# Nanobody changes at the surface of a ParE-like toxin domain

The nanobody covered a patch of a bacterial ParE-like toxin domain-containing protein where the strand near the N-terminus met neighbouring helices. Hydrophobic side chains lay there among basic and acidic ones.

Target sequence: MKIARTRSFKKEYEKLEVMMRDAVDKKLILLLKNSRHPSLRFKKVKGHAGIWEISITMHYRLLLLIEDNCYTMLRIGTHDILNKI

Starting nanobody (VHH): DVQLVESGGGSVQAGGSLRLSCAASGKTFSIYTMGWFRQAPGKEREGVAAGDRDDGDTYYADSVKGRFTVSLDNAENTVYLQMNSLKPEDTALYYCAASLIFSGLFNRREAYAYWGQGTQVTVSS

Folding the sequences together gives this model.
């Protein structure tokens, strides 16, 4: 698997505090090593084929698309991002 | 596993140019960022330049902007560093590095999982 990102994700990521960016980075490394790790809380987003969610922290979520051996990072934020897709 | 091998180092006089190359082998499909660090004797290793394979964005240390150019050849899994207008203070061991994720700050060593053994660049006045 490889990682890609949208320009929207890049902008959202760059606005995060350094500690939150570090948390995102650690979870992406974990995603690449073991996509079944319980701390990811990896699950499908209802009503959006191919879109998945992982948990960064208790409150922060990362949305991604899975296609063709690629995780494309779509959005990063609090639960509100689920209402905006 | 990824292996990185640098080449192209050497000695030049100030004002000269060198081109460094770094070839990646192994599981290269997952590499997101490739970049260059350098370490002069008695100093900490510092980020020089990097490029993202996904969108082609590049990043440079202020000390090398306008003089150095990083470029990526994704088909060959190779990153280049074109170094122009070299100065004695550019003398260092230059390391290639690769990350599986986007690097939040291109110059943070902790973001890079793979490292080459380095190639020496010496610039004489």
């Amino acid at each position: 698997m490889k990682i890609a990102r949208t320009r929207s994700f890049k902008k959202e990521y760059e606005k995060l505090e350094v500690m939150m960016r570090d948390a995102v980075d650690k979870k992406l490394i974990l995603l690449l090593k073991n996509s079944r790790h319980p701390s990811l809380r990896f699950k499908k987003v209802k009503g959006h084929a191919g879109i998945w969610e992982i948990s960064i922290t208790m409150h922060y979520r990362l949305l991604l698309l899975i296609e063709d051996n690629c995780y494309t990072m779509l959005r990063i934020g609090t639960h509100d991002i689920l209402n905006k897709i | 596993d990824v292996q990185l091998v640098e080449s192209g180092g050497g000695s030049v006089q100030a004002g000269g140019s060198l081109r460094l190359s770094c070839a990646a082998s192994g599981k290269t499909f997952s590499i997101y960022t490739m970049g260059w660090f350098r370490q002069a004797p008695g100093k900490e290793r510092e980020g020089v330049a990097a490029g993202d394979r996904d969108d082609g964005d590049t990043y440079y240390a202020d000390s090398v902007k306008g003089r150095f150019t990083v470029s990526l050849d994704n088909a060959e899994n190779t990153v280049y560093l074109q170094m122009n207008s070299l100065k004695p203070e550019d003398t260092a061991l230059y390391y290639c590095a690769a990350s599986l994720i986007f690097s939040g700050l291109f110059n943070r060593r902790e973001a890079y999982a793979y490292w080459g053994q380095g190639t020496q660049v010496t610039v004489s006045s």

All structures and binding outcomes here came from computation, and none was measured. Each round changed the running best and was compared with it. Residues are numbered sequentially along each chain, without an antibody numbering scheme.

## 1. Position 30

With leucine in place of Ser30 in CDR1, the nanobody was expected to be a much weaker binder. Serine had only grazed the target's Met1 and Lys2, and the variant could not be placed reliably. A branched hydrocarbon may have suited this spot poorly, but such light contacts did not explain so large a loss.

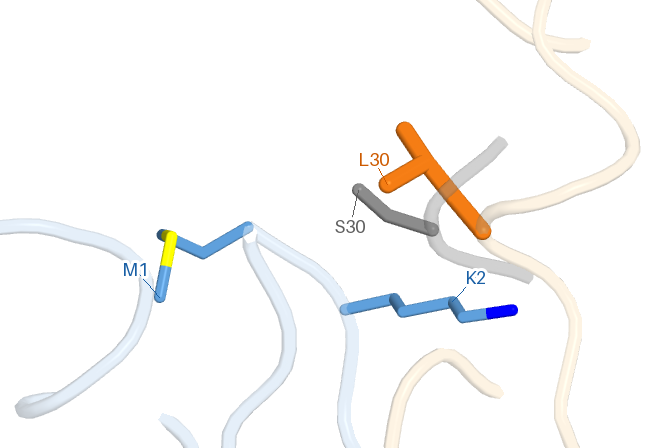
Leucine (new, orange) in place of Ser30 (old, gray), with the target's Met1 and Lys2 in blue. Only one of the repeated predictions is pictured each time, with dashes for its possible hydrogen bonds; only those that persist from model to model count as bonds in the text.

## 2. Positions 29 and 30

Glutamine in place of Phe29 and aspartate in place of Ser30 gave what was expected to be a weaker binder. Phe29 had rested against the target's Lys2, whose long side chain offers a ring some hydrocarbon to lie on. Polar glutamine may have been a poor substitute, though the two changes could not be separated and the variant's position was uncertain.

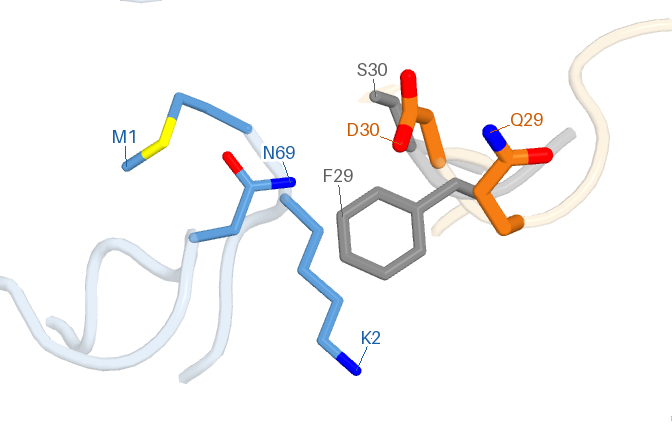
Glutamine in place of Phe29 and aspartate in place of Ser30, with the target's Met1, Lys2 and Asn69.

## 3. Positions 57 and 102

This round put glycine in place of Asp57 in CDR2 and aspartate in place of Phe102 in CDR3, and a much weaker binder was expected. Asp57 had formed a salt bridge with the target's Lys10, while Phe102 had nestled among Ile3, Arg5, Phe9, Tyr13, Leu28 and Met73. No dependable complex emerged. Removing the ion pair or burying a charge in that largely hydrophobic site could each have been costly.

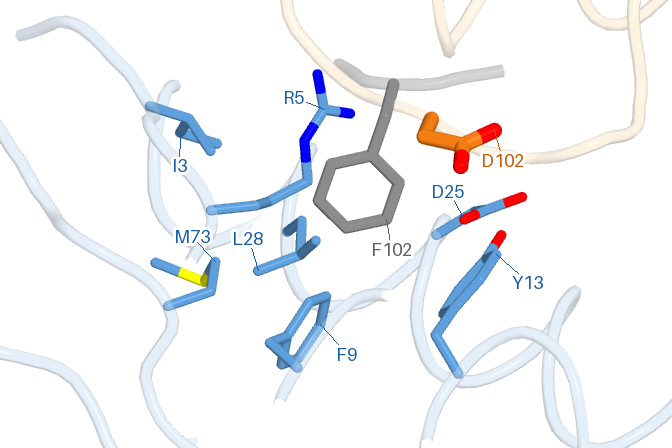
Aspartate in place of Phe102, among target residues including Ile3, Phe9, Tyr13 and Leu28.

## 4. Positions 59 and 101

Aspartate in place of Tyr59 and histidine in place of Ile101 left the nanobody a far weaker expected binder, with no clear binding mode. Tyr59 had only brushed the target's Arg5 and Lys10, but Ile101 had pressed against Ile3, Asp25, Leu28 and Ile29. A polar ring plausibly fitted this mostly aliphatic patch badly, although Asp59 may also have contributed.

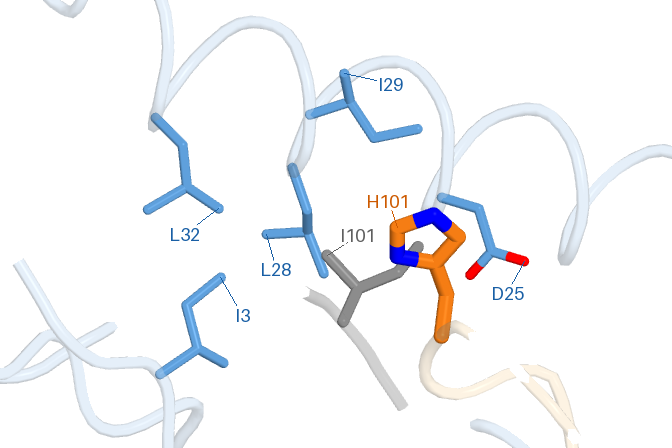
Histidine in place of Ile101, with the target's Ile3, Asp25, Leu28, Ile29 and Leu32.

## 5. Positions 52 and 59

A variant with valine in place of Asp52 and phenylalanine in place of Tyr59 was expected to bind much more weakly. Valine could not reproduce Asp52's salt bridge with the target's Arg5, and phenylalanine lacked tyrosine's hydroxyl. Both changes removed polar groups beside a basic surface, which may be why the modelled complex was unreliable.

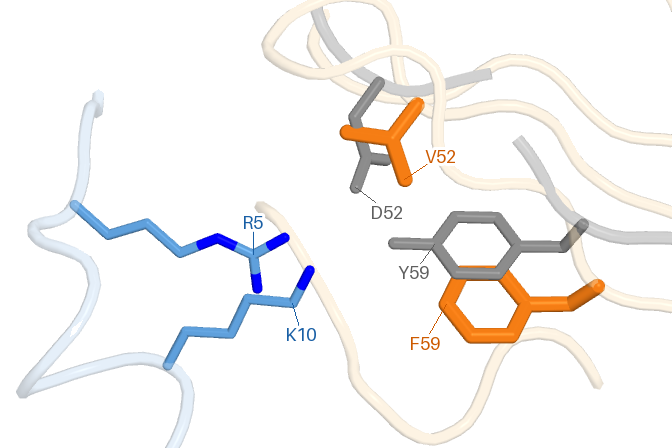
Valine in place of Asp52 and phenylalanine in place of Tyr59, with the target's Arg5 and Lys10.

## 6. Positions 55 and 100

With glycine in place of Asp55 and arginine in place of Leu100, the design was expected to be a stronger binder and became the running best. Position 55 gave up its salt bridge with the target's Lys10. Position 100 traded packing against Leu32 for a backbone-to-backbone hydrogen bond with Ile3, which needs no particular side chain and suggested that the loop had resettled.

The nanobody's Asp57 also took over from Asp52 in pairing with the target's Arg5. Its Tyr32 left the target's Ile3 and Arg5 to lie against Lys2 and Ala4. Neither change could be credited alone for this rearrangement.

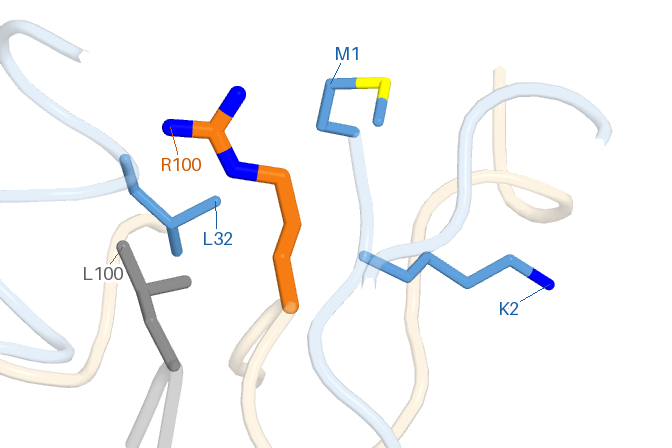
Arginine in place of Leu100, with the target's Met1, Lys2 and Leu32.

## 7. Positions 32 and 104

Arginine in place of Tyr32, together with phenylalanine in place of Gly104, was expected to make a much weaker binder. Tyr32 had covered the target's Lys2 and Ala4, and Gly104 had sat lightly by Arg5 and Tyr13. The variant found no convincing fit. Positive charge near the lysine, or a bulky ring where there had been no side chain, might have been responsible.

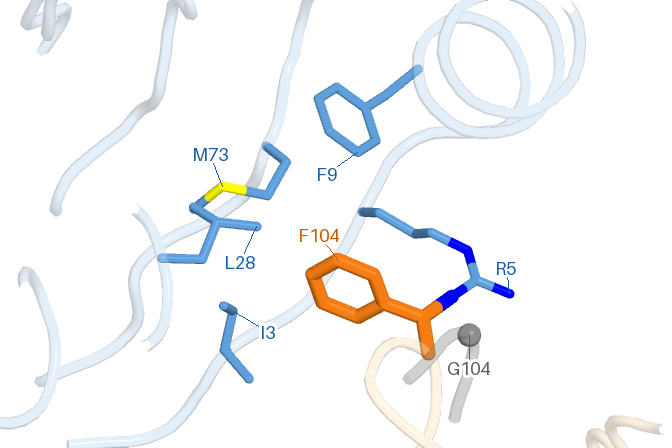
Phenylalanine in place of Gly104, with the target's Ile3, Arg5, Phe9, Leu28 and Met73.

## 8. Position 30

Aspartate in place of Ser30, on its own, yielded a stronger expected binder and was carried forward. Serine had merely skimmed the target's Lys2, whereas aspartate hydrogen-bonded to Asn69. That bond probably outweighed the loss of contact between the nanobody's Tyr32 and the target's Lys2. The result cast suspicion on Gln29 in round 2, although the rest of the design had changed since then.

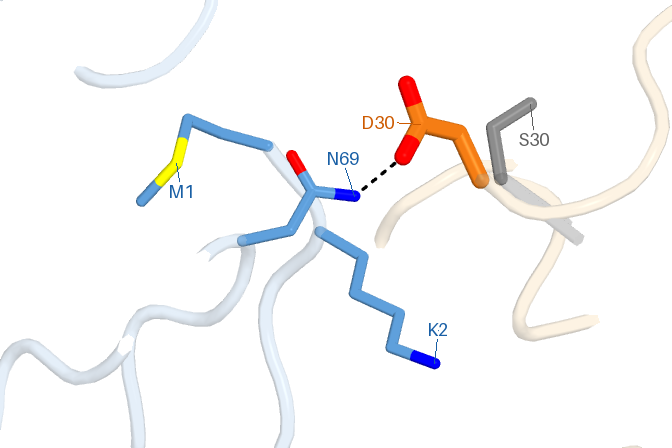
Aspartate in place of Ser30, with the target's Met1, Lys2 and Asn69.

## 9. Positions 32 and 108

A design with aspartate in place of Tyr32 and serine in place of Arg108 was expected to be a far weaker binder. Tyr32 had lain against the target's Ala4, which offers a carboxylate no charged partner. Arg108, in CDR3, had made salt bridges with the target's Asp22 and Asp25, which short, neutral serine could not replace. Either change might explain why no trustworthy complex appeared.

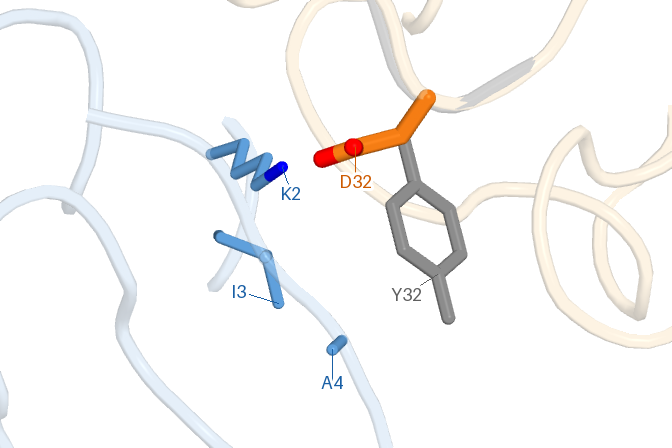
Aspartate in place of Tyr32, overlaid on the earlier design's pose, with the target's Lys2, Ile3 and Ala4.

## 10. Positions 100 and 102

Tryptophan in place of Arg100 and leucine in place of Phe102 led to a much weaker expected binder whose placement was unresolved. Both old residues had made backbone hydrogen bonds with the target's Ile3. Arg100 had also leaned on Lys2, and Phe102 on Ile3, Arg5, Phe9 and Leu28. Leucine may have underfilled the aromatic site, or tryptophan may have crowded the backbone pairing.

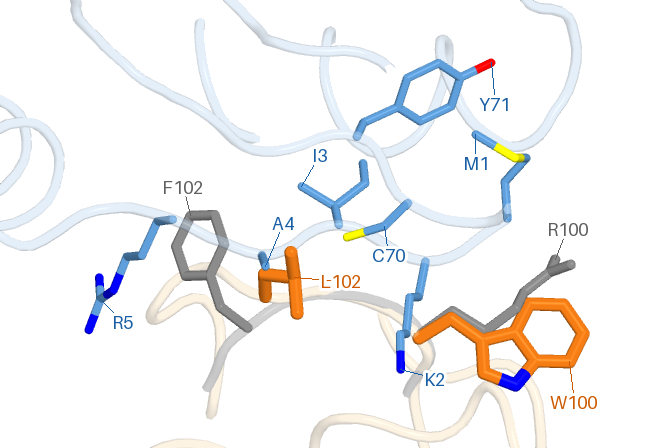
Tryptophan in place of Arg100 and leucine in place of Phe102, overlaid on the earlier design's pose, with target residues including Lys2, Ile3 and Arg5.

## 11. Position 32

With isoleucine in place of Tyr32, the nanobody was expected to be a stronger binder, and the change was kept. Both side chains touched the target's Ala4, so the contacts did not explain the gain. A compact hydrophobic group may have fitted better against alanine's methyl, consistent with the poor showing of the pairs that had put a charge at position 32.

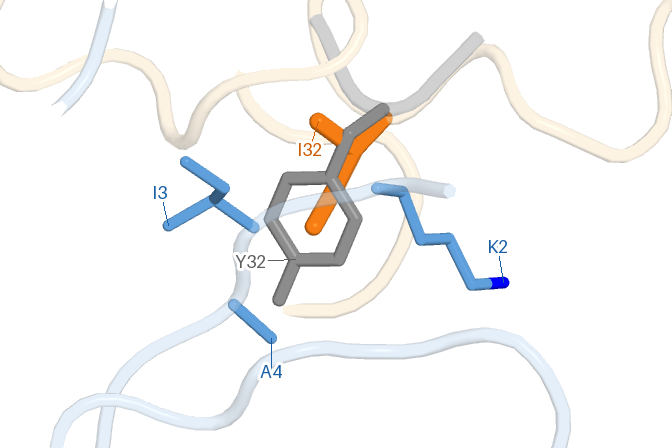
Isoleucine in place of Tyr32, with the target's Lys2, Ile3 and Ala4.

## 12. Positions 57 and 59

This round placed glutamine in place of Asp57 and leucine in place of Tyr59, and the result was expected to bind far more weakly. Asp57 had by then paired with the target's Arg5 and Lys10, and Tyr59 had hydrogen-bonded to Arg5. Glutamine lacked the charge and leucine the hydroxyl. The variant had no well-defined position, perhaps because those basic residues had lost their partners.

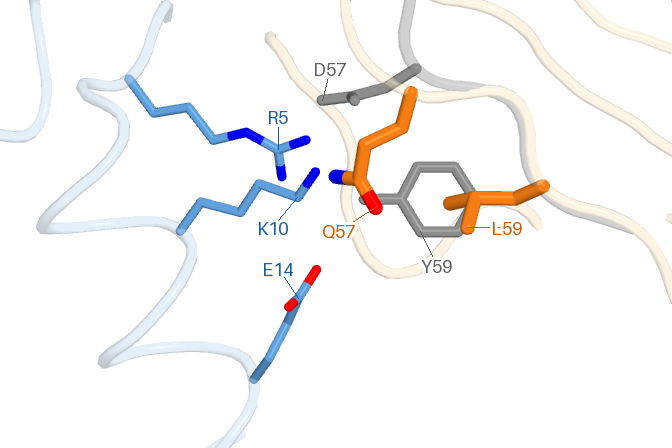
Glutamine in place of Asp57 and leucine in place of Tyr59, overlaid on the earlier design's pose, with the target's Arg5, Lys10 and Glu14.

## 13. Positions 30 and 59

Methionine in place of Asp30 and asparagine in place of Tyr59 made for a weaker expected binder. Met30 lay against the target's Met1 but gave up the hydrogen bond to Asn69. The shorter Asn59 lost tyrosine's bond to Arg5 and made no lasting contact. The new packing apparently did not repay these losses.

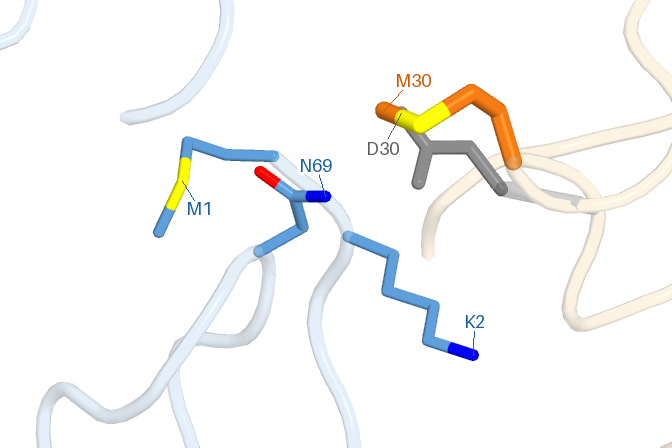
Methionine in place of Asp30, with the target's Met1, Lys2 and Asn69.

## 14. Positions 104 and 105

The design with aspartate in place of Gly104 and isoleucine in place of Leu105 was expected to be a stronger binder and became the running best. Where glycine had hardly met the target, Asp104 formed salt bridges with Arg5 and Lys10 and rested on Tyr13, despite the like charge of nearby Glu14. Ile105 kept leucine's contact with the target's Asp25 but lost the one with Ile29.

Elsewhere in the nanobody, Asp57 let go of the target's Lys10, and Tyr59 switched its hydrogen bond from Arg5 to Lys10. Arg100 gained packing against the target's Leu32, and Ile101 against Leu28. The new ion pairs were a plausible source of the gain, but neither change was tested alone.

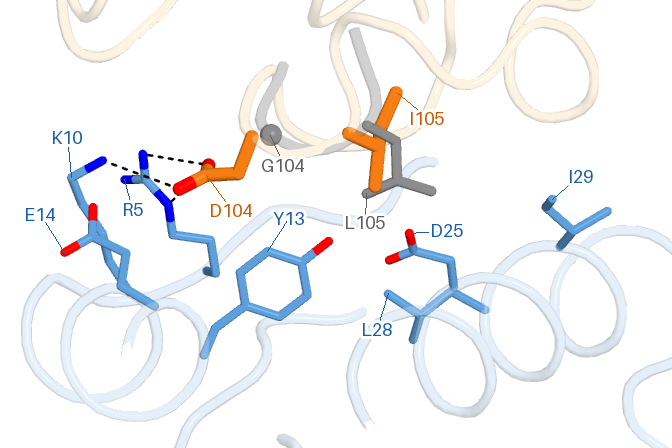
Aspartate in place of Gly104 and isoleucine in place of Leu105, with target residues including Arg5, Lys10, Tyr13, Glu14 and Asp25.

## 15. Position 30

Serine in place of Asp30 was expected to give a weaker binder. Aspartate had lain against the target's Met1 and hydrogen-bonded to both its backbone and Asn69. Serine only brushed Met1 and Lys2. This reversal of round 8 supported the idea that the position needed a hydrogen-bond acceptor with enough reach.

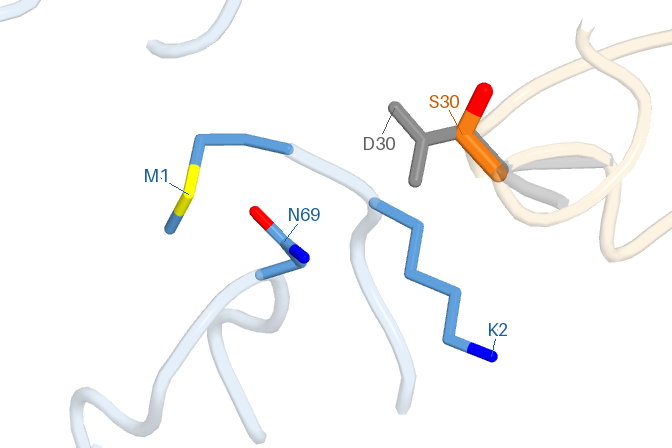
Serine in place of Asp30, with the target's Met1, Lys2 and Asn69.

## 16. Positions 30 and 107

With serine in place of Asp30 and proline in place of Asn107, a much weaker binder was expected. The nanobody again lacked the aspartate that had bonded to the target's Met1 and Asn69, and this time it could not be positioned with confidence. Asn107 had held no lasting contact, so the contacts did not explain why the drop exceeded that for serine alone.

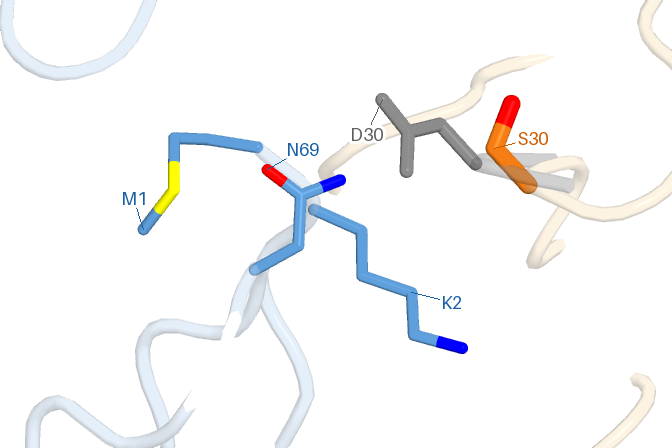
Serine in place of Asp30, overlaid on the earlier design's pose, with the target's Met1, Lys2 and Asn69.

## 17. Positions 103 and 113

Alanine in place of Ser103 and aspartate in place of Ala113 were expected to leave binding about the same, and neither was kept. These CDR3 positions made no persistent contact with the target before or after, which may be why losing a hydroxyl and adding a charge mattered little.

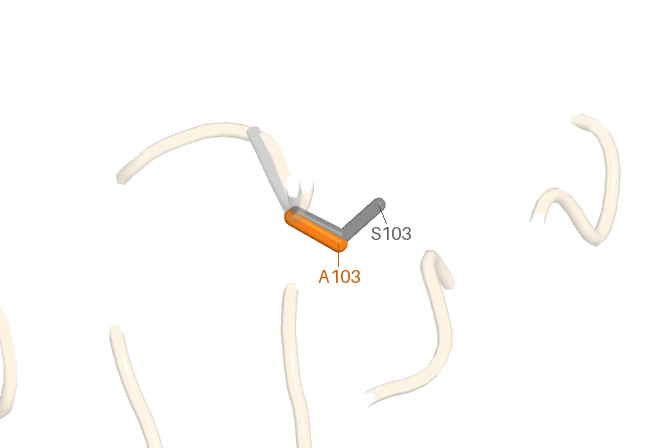
Alanine in place of Ser103, with no target residue near enough to be drawn.

## 18. Positions 103 and 107

Combining alanine in place of Ser103 with proline in place of Asn107 produced a stronger expected binder, and both were kept. Neither position engaged the target steadily before or after, so contacts offered no explanation. Proline restricts the backbone and may have steadied CDR3, but it was never tested alone, and round 16 suggested that any benefit depended on the rest of the design.

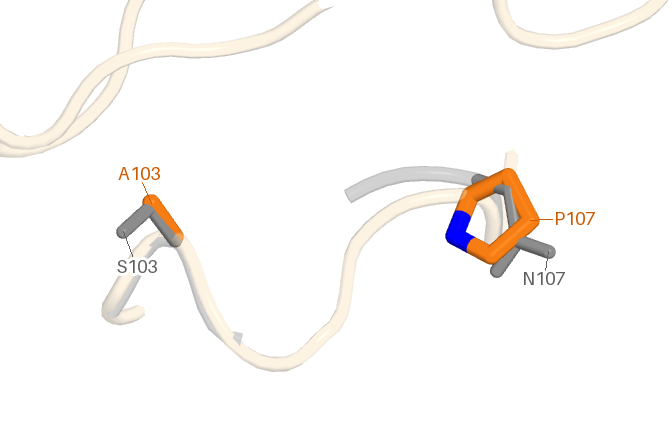
Alanine in place of Ser103 and proline in place of Asn107, with no target residue near enough to be drawn.

## The best design

The design from round 18 was the best overall. It had a confidently modelled interface and was expected to be a much stronger binder than the starting nanobody. It carried Asp30, Ile32, Gly55, Arg100, Ala103, Asp104, Ile105 and Pro107.

Final sequence: DVQLVESGGGSVQAGGSLRLSCAASGKTFDIITMGWFRQAPGKEREGVAAGDRDGGDTYYADSVKGRFTVSLDNAENTVYLQMNSLKPEDTALYYCAASRIFADIFPRREAYAYWGQGTQVTVSS

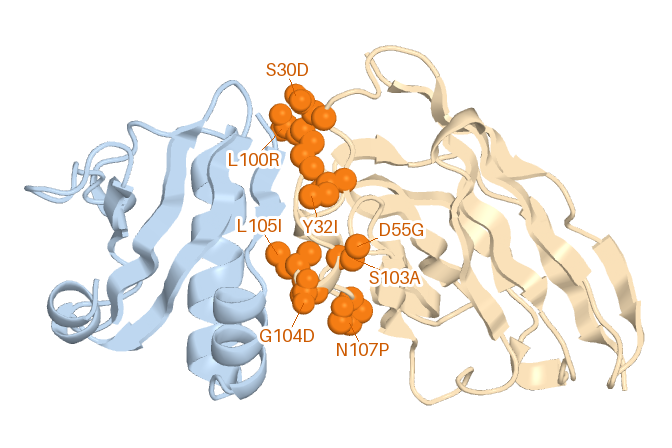
The whole final complex, with the target in pale blue, the nanobody in pale orange and side chains differing from the start as orange spheres.

## What the target wanted from a binder

The predictions favored a hydrophobic centre in CDR3. The nanobody's aromatic Phe102 sat among the target's Ile3, Phe9, Tyr13 and Leu28, and its aliphatic Ile101 met Ile3, Leu28, Ile29 and Leu32. The backbones of Arg100 and Phe102 hydrogen-bonded to the target's Ile3.

Around that centre, they favored complementary charges. The nanobody's Asp57 and Asp104, supported by the hydroxyl of Tyr59, faced the target's Arg5 and Lys10, while its Arg108 faced Asp22 and Asp25. In CDR1, single changes supported aspartate at position 30, by the target's Met1 and Asn69, and isoleucine at position 32, against Ala4.

The predictions disfavored leucine or serine at position 30. They also ran against polar residues at 101 or 102, a smaller side chain at 102, charge at 32, and removal of the charged or hydroxyl groups at 57, 59 and 108. Those warnings all came from paired changes and were less certain for any one position.